Designing a minibinder against a phage rubrerythrin

The target is a rubrerythrin from Caudoviricetes, the tailed bacteriophages, and the sequence used here may be a single domain of it. The site is a largely helical surface that combines charged, aliphatic and aromatic side chains. The binder is an 81-residue miniprotein that meets it with a helix and several strands. All structures and binding effects described here, however plausible, are computed predictions rather than measurements.

Target sequence: MEIFKTLLDQVDDEICGAKEYAELALSLKDDSPQLSSMYNDLSKQEYSHIQILHSHLLKVYESLGEQTDIVQNLFDWQNKKLIDGAAHVKTLIDMYK

Starting binder: RRFTIDGNDVEVTEGEGVVVIRVTTQNGLIWEFVIRRDAQGKGIVTATVLNAPEDEDAEVLRLSPRKAFHAAFDAAMRLQQ

Modelled complex:
Amino acid sequence: MEIFKTLLDQVDDEICGAKEYAELALSLKDDSPQLSSMYNDLSKQEYSHIQILHSHLLKVYESLGEQTDIVQNLFDWQNKKLIDGAAHVKTLIDMYK
Amino acid sequence: RRFTIDGNDVEVTEGEGVVVIRVTTQNGLIWEFVIRRDAQGKGIVTATVLNAPEDEDAEVLRLSPRKAFHAAFDAAMRLQQ
């Protein structure tokens, strides 16, 4: 219960951080290549944190037992937002060539 | 069907294939989660702020559903008993 809320917040925080780093990497590519490369590396590290934390969020959710439609719909809604956010971050990272 | 969860007031209303969870957070914002099914039977959730500030503070909009979602989710879990 409390750890579920903690993991949820942590996944969201990592998505936000990874997105900021990935955006900085892209915007600095021409003007500051060394800083750009550093932010690209940071975004990749934060992205791996998203994957680890999200995997455990799913396991914790499953450990809560079988859920009613209300709970399942709320989780699915929240989880879709996390999946979409992580996919956006991955796209930004992949744009860095 | 009222709860107090982490200092938030939560009201759950059920009717005609729809569930509404209204969360009044400690800072006075009222979040409303509407849970229903579409024509294909798929669950849909809509989240809105009923009393958004007139100046549309970006920080409120950016981080606003997190605490309200926690309370809504916890209330939904308690209803399963």

Each trial alters the running best, which at first is the starting binder, and is compared with it. Changes are always made to the binder.

1. R66Q replaces a helix arginine that forms salt bridges with the target's D9, D12 and D13. As modeled, the change appears to impair binding. The glutamine touches the target's L8 and hydrogen bonds to its Q78, which probably cannot make up for leaving the acidic cluster without its positive partner.

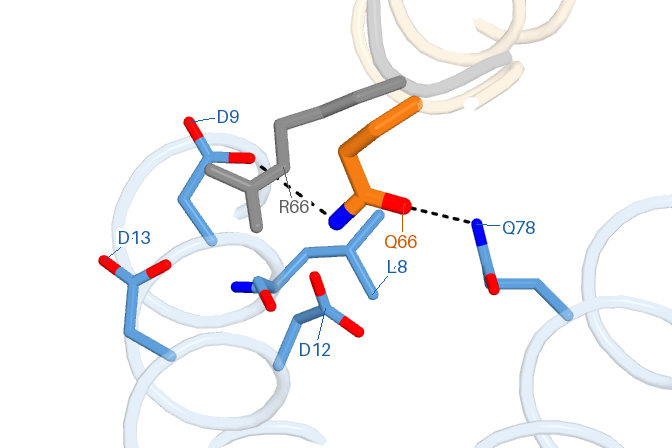
R66Q beside target L8, D9, D12, D13 and Q78, with the old side chain gray, the new one orange and target residues blue. Dashes in these pictures mark polar contacts in a single prediction; a bond that most other predictions lack is treated as absent in the text.

2. D74E lengthens a helix aspartate that is paired with the target's K5. In this binder, the change is predicted to make little difference to binding. The glutamate keeps the salt bridge and reaches the target's M1 but also approaches its acidic E2, so gain and cost may cancel.

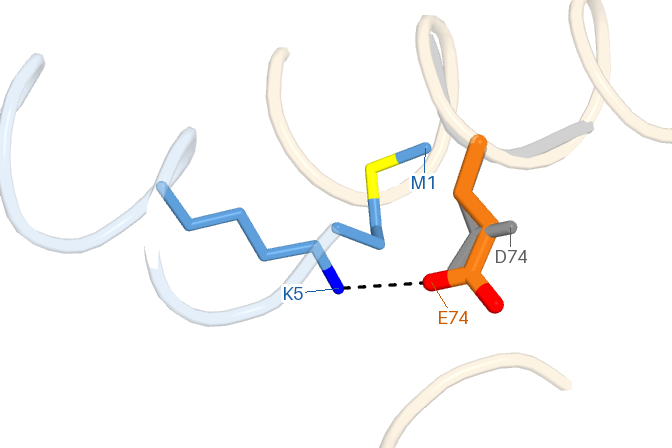
D74E with target M1 and K5.

3. F69M replaces a helix phenylalanine nestled among the target's L8, L74, W77 and Q78. The prediction for this change is that binding deteriorates sharply. Methionine retains only L74 and W77, and the binder's neighboring F73 shifts its contacts. A flexible chain seems a poor substitute for a broad, rigid ring.

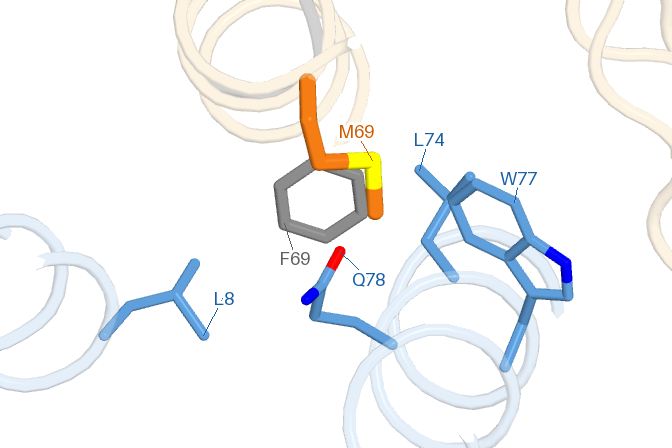
F69M among target L8, L74, W77 and Q78.

4. D6R reverses the charge of a loop residue that pairs with the target's K5 and lies near its E2, while R62K alters a helix residue with no lasting target contact. With both changes, the binder's predicted hold is essentially unchanged. The new R6 pairs with E2 but sits near K5, apparently trading one mix of attraction and repulsion for another. The binder's K62 remains unengaged.

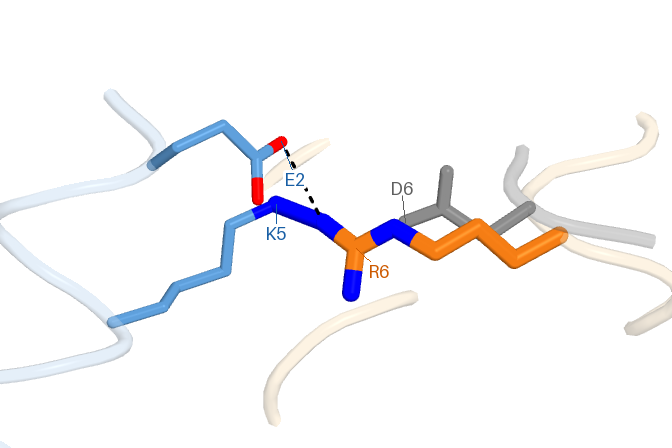
D6R with target E2 and K5.

5. G17S alters a loop residue with no stable target contact, and R37L replaces a strand arginine that forms a salt bridge with the target's D69. With the pair in place, predicted binding stays level. The leucine rests against D69, and the binder's G43 gains a backbone hydrogen bond to the target's N73. The salt bridge may be dispensable, or these contacts may compensate for it.

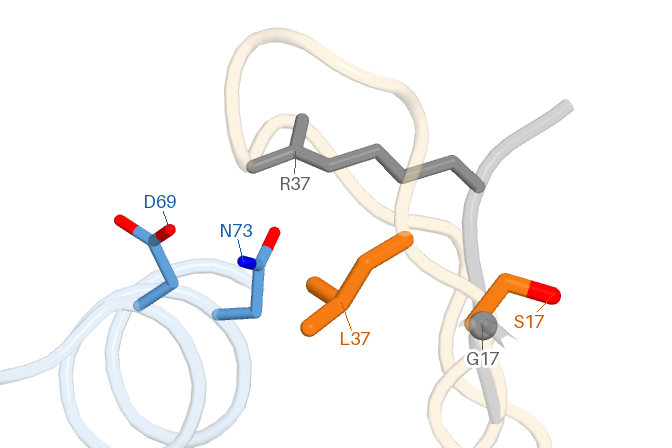
R37L and G17S, shown with target D69 and N73.

6. E16P changes a loop residue that does not engage the target, and D74E again lengthens the partner of the target's K5. The modeled combination appears to leave binding unaffected. The proline makes no lasting contact and the glutamate behaves as in trial 2, so both seem merely tolerated.

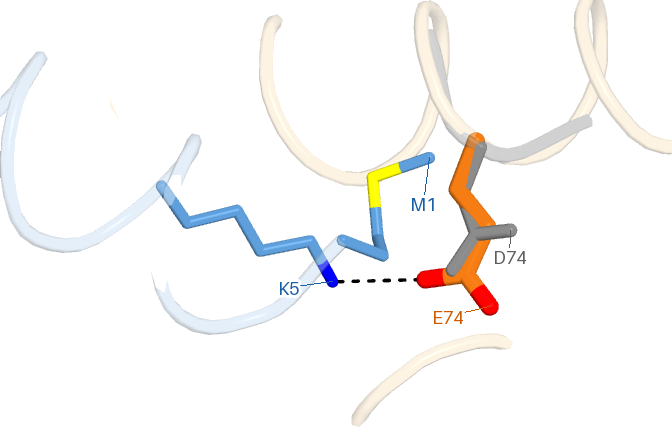
D74E beside target M1 and K5.

7. F69Q puts a polar amide in place of the ring that contacts the target's L8, L74, W77 and Q78. In this binder, the change reduces predicted binding. Of those partners, glutamine keeps only W77. Both replacements suggest that the ring is needed to span this patch, although the contacts do not explain why methionine fares worse.

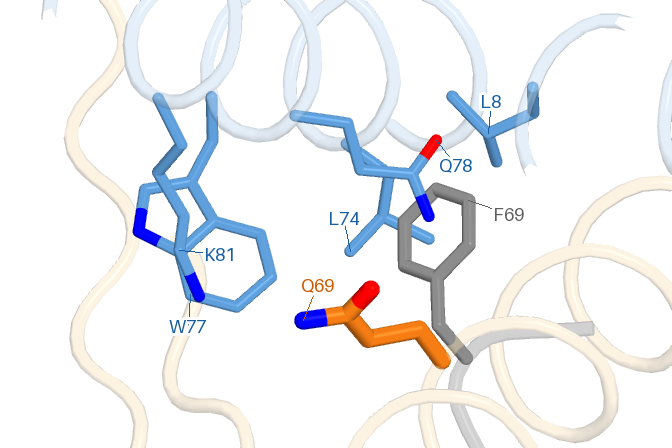
F69Q with target L8, L74, W77, Q78 and K81.

8. H70F replaces a helix histidine that lies against the target's K5 and hydrogen bonds to its D9. The computed result is that binding deteriorates. Phenylalanine touches the target's K5, L8 and D9 but cannot form the hydrogen bond. A larger, nonpolar ring probably suits these charged neighbors poorly.

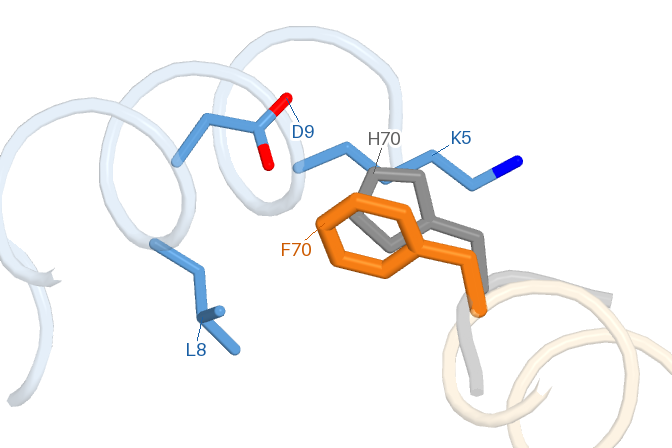
H70F with target K5, L8 and D9.

9. E14N alters a strand residue that grazes the target's I70, and F73L shrinks a helix residue in contact with its F4, Y61, L64 and V71. With these changes, the modeled hold on the target loosens. The leucine reaches only the target's F4 and L74, the asparagine makes no lasting contact, and the binder's D6 loses its salt bridge. Poorer filling of the hydrophobic patch is the likelier cause, but neither change is tested alone.

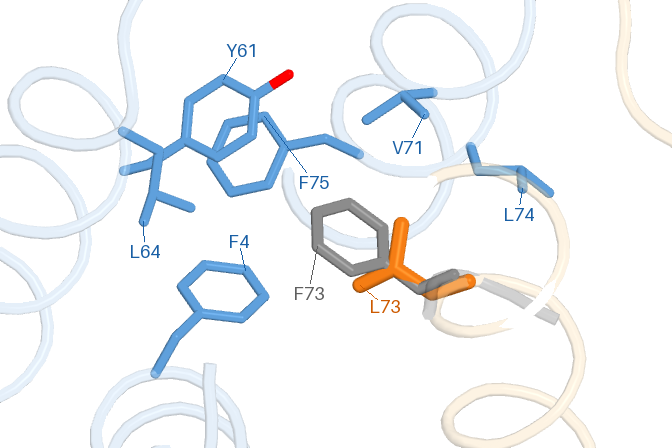
F73L among target F4, Y61, L64, V71, L74 and F75.

10. D6L removes the charge from the loop residue near the target's E2 and K5. With it in place, predicted binding stays about level. Leucine only brushes K5, while the binder's H70 gains contact with the target's L8. Taken with trial 4, this suggests that position 6 contributes little overall.

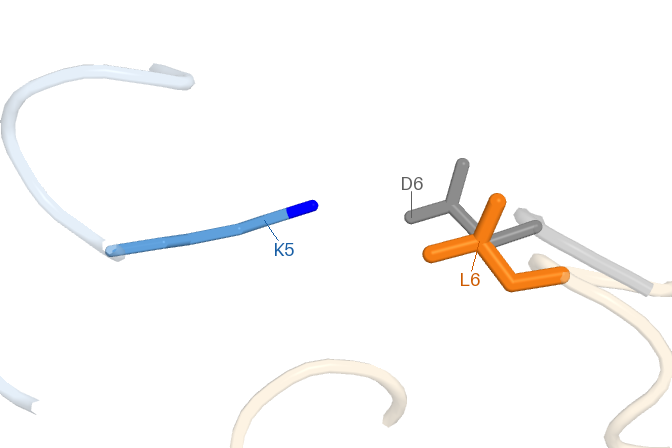
D6L beside target K5.

11. R66D reverses the charge of the arginine paired with the target's D9, D12 and D13. The model indicates that this impairs binding. The salt bridges vanish and the aspartate sits near the similarly charged D12. As with glutamine, the missing positive charge is the likely cause, here with repulsion added.

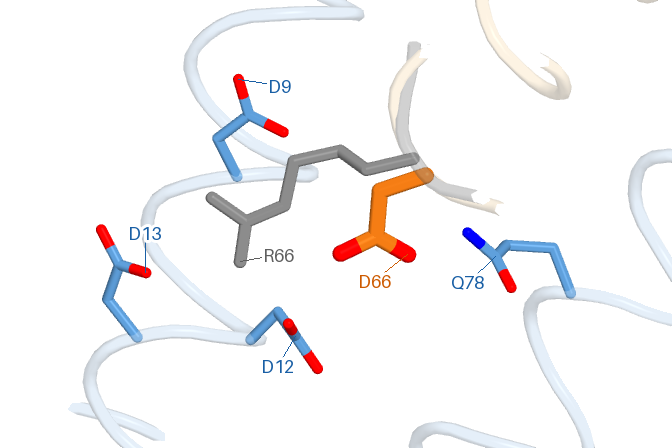
R66D with target D9, D12, D13 and Q78.

12. I35V shortens a strand residue resting on the target's N73 and L74, and H70W enlarges the histidine that contacts its K5 and D9. In this binder, the pair greatly reduces predicted binding. Valine keeps both contacts and adds the target's I70. Tryptophan still hydrogen bonds to D9 and also reaches the target's F4 and L8, but the binder's F69 loses L8. Crowding at position 70 would fit both this trial and trial 8, although I35V may share responsibility.

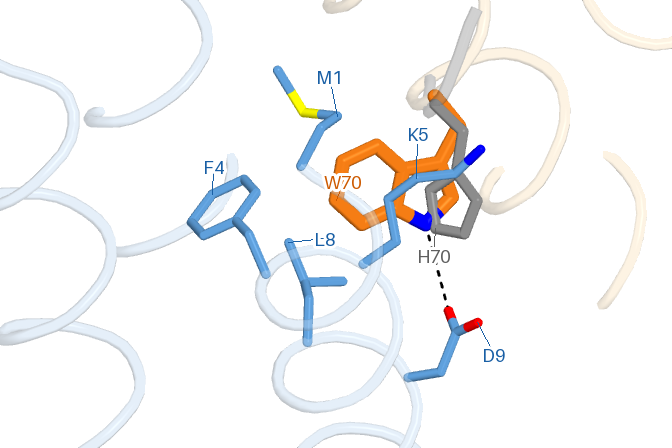
H70W with target M1, F4, K5, L8 and D9.

13. P65Q replaces a helix proline that makes only glancing contact with the target's K81. The prediction here is that binding improves, and this design becomes the running best. Glutamine hydrogen bonds to K81, while the binder's previously unengaged R62 forms salt bridges with the target's D12 and D13 and touches its C16. Besides adding a polar contact, removing the proline may let this part of the helix settle closer to the acidic cluster.

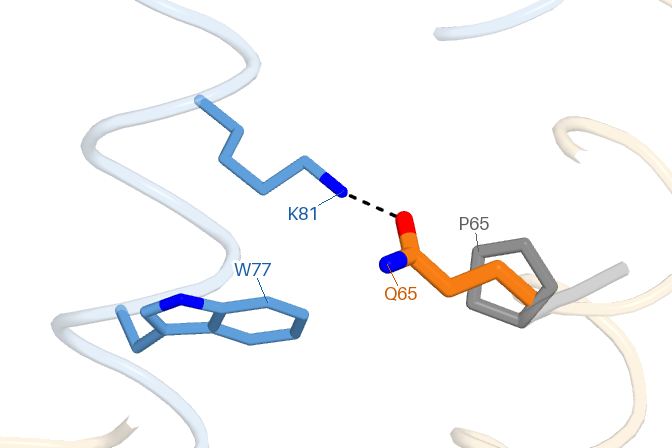
P65Q with target W77 and K81.

14. On the design carrying P65Q, D74E lengthens the partner of the target's K5, and M77R replaces a helix methionine touching its M1, Q67 and V71. With both changes, the predicted hold tightens, and both are carried forward. Arginine keeps the M1 and V71 contacts and hydrogen bonds to Q67, while the binder's R66 and H70 gain contact with the target's L8. The glutamate loses the salt bridge and only grazes M1. The earlier neutrality of D74E points toward the arginine, with its nonpolar stem and polar tip, but M77R is never tested alone.

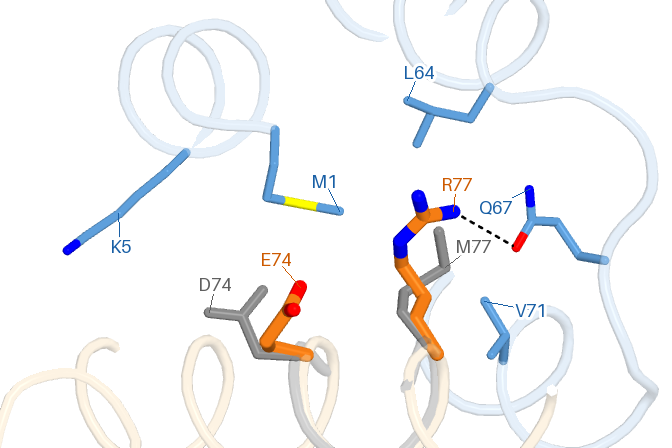
M77R and D74E with target M1, K5, L64, Q67 and V71.

15. Q65W replaces the glutamine that now rests on the target's W77 and hydrogen bonds to its K81. With this change in place, predicted binding falls below that of the running best. Tryptophan touches the target's W77, Q78 and K81 but loses the hydrogen bond, and the binder's R66 loses its contacts with the target's L8 and D9 backbone. A slimmer polar side chain seems to fit better.

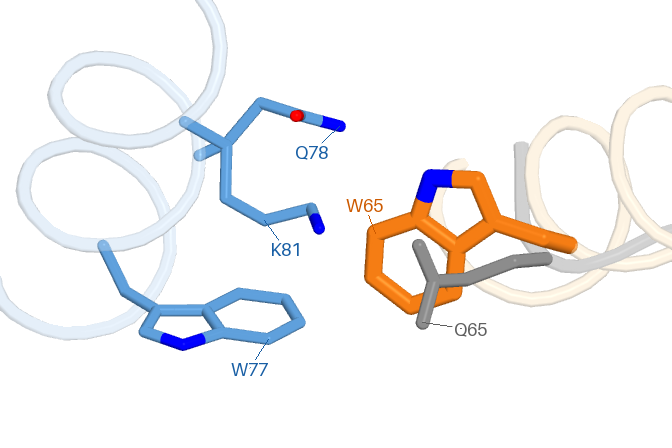
Q65W with target W77, Q78 and K81.

16. R66Y replaces the arginine that contacts the target's L8 and pairs with its D9, D12 and D13, while E74Q neutralizes a residue that scarcely reaches its M1. Modeled together, they appear to impair binding. Tyrosine keeps L8 and hydrogen bonds to D9 but forms no salt bridges, and the glutamine has no lasting contact. The binder's R62 and D6 also lose their pairings with the target's D13 and K5, respectively. Loss of charge at position 66 is the probable cause, as in trials 1 and 11, though it is not isolated here.

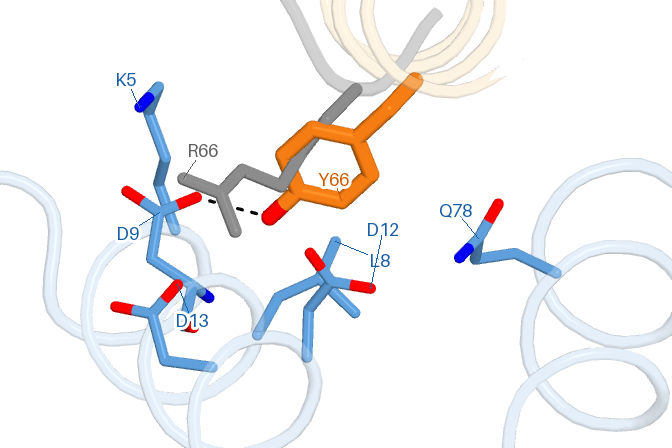
R66Y with target K5, L8, D9, D12, D13 and Q78.

The best design overall is that of trial 14, which carries P65Q, D74E and M77R. It is predicted to bind far better than the starting binder, and its interface is modeled with confidence.

Final binder: RRFTIDGNDVEVTEGEGVVVIRVTTQNGLIWEFVIRRDAQGKGIVTATVLNAPEDEDAEVLRLSQRKAFHAAFEAARRLQQ

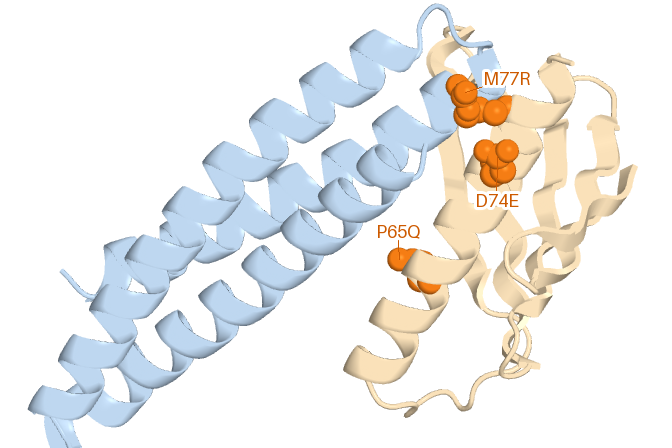
The final complex, with the target pale blue, the binder pale orange and side chains that differ from the start shown as orange spheres.

For this target, the predictions favor a binder helix with an aromatic center and polar flanks. At the center they favor phenylalanine at position 69, against the target's L8, L74 and W77, and probably at 73, against its F4, Y61 and V71. The target's acidic D9, D12 and D13 are best met by arginine at 66, supported by the binder's R62. Histidine is preferred at 70 and glutamine at 65, hydrogen bonding to the target's D9 and K81 respectively, and arginine at 77 likely suits its Q67. The binder's strand residues V19, F33, I35, V45 and A47 add nonpolar contacts, though none is varied alone, while positions 6, 37 and 74 appear tolerant. The predictions argue against removing the positive charge at 66, giving up the central rings, or placing bulkier aromatics at 65 and 70, even where these touch more of the target.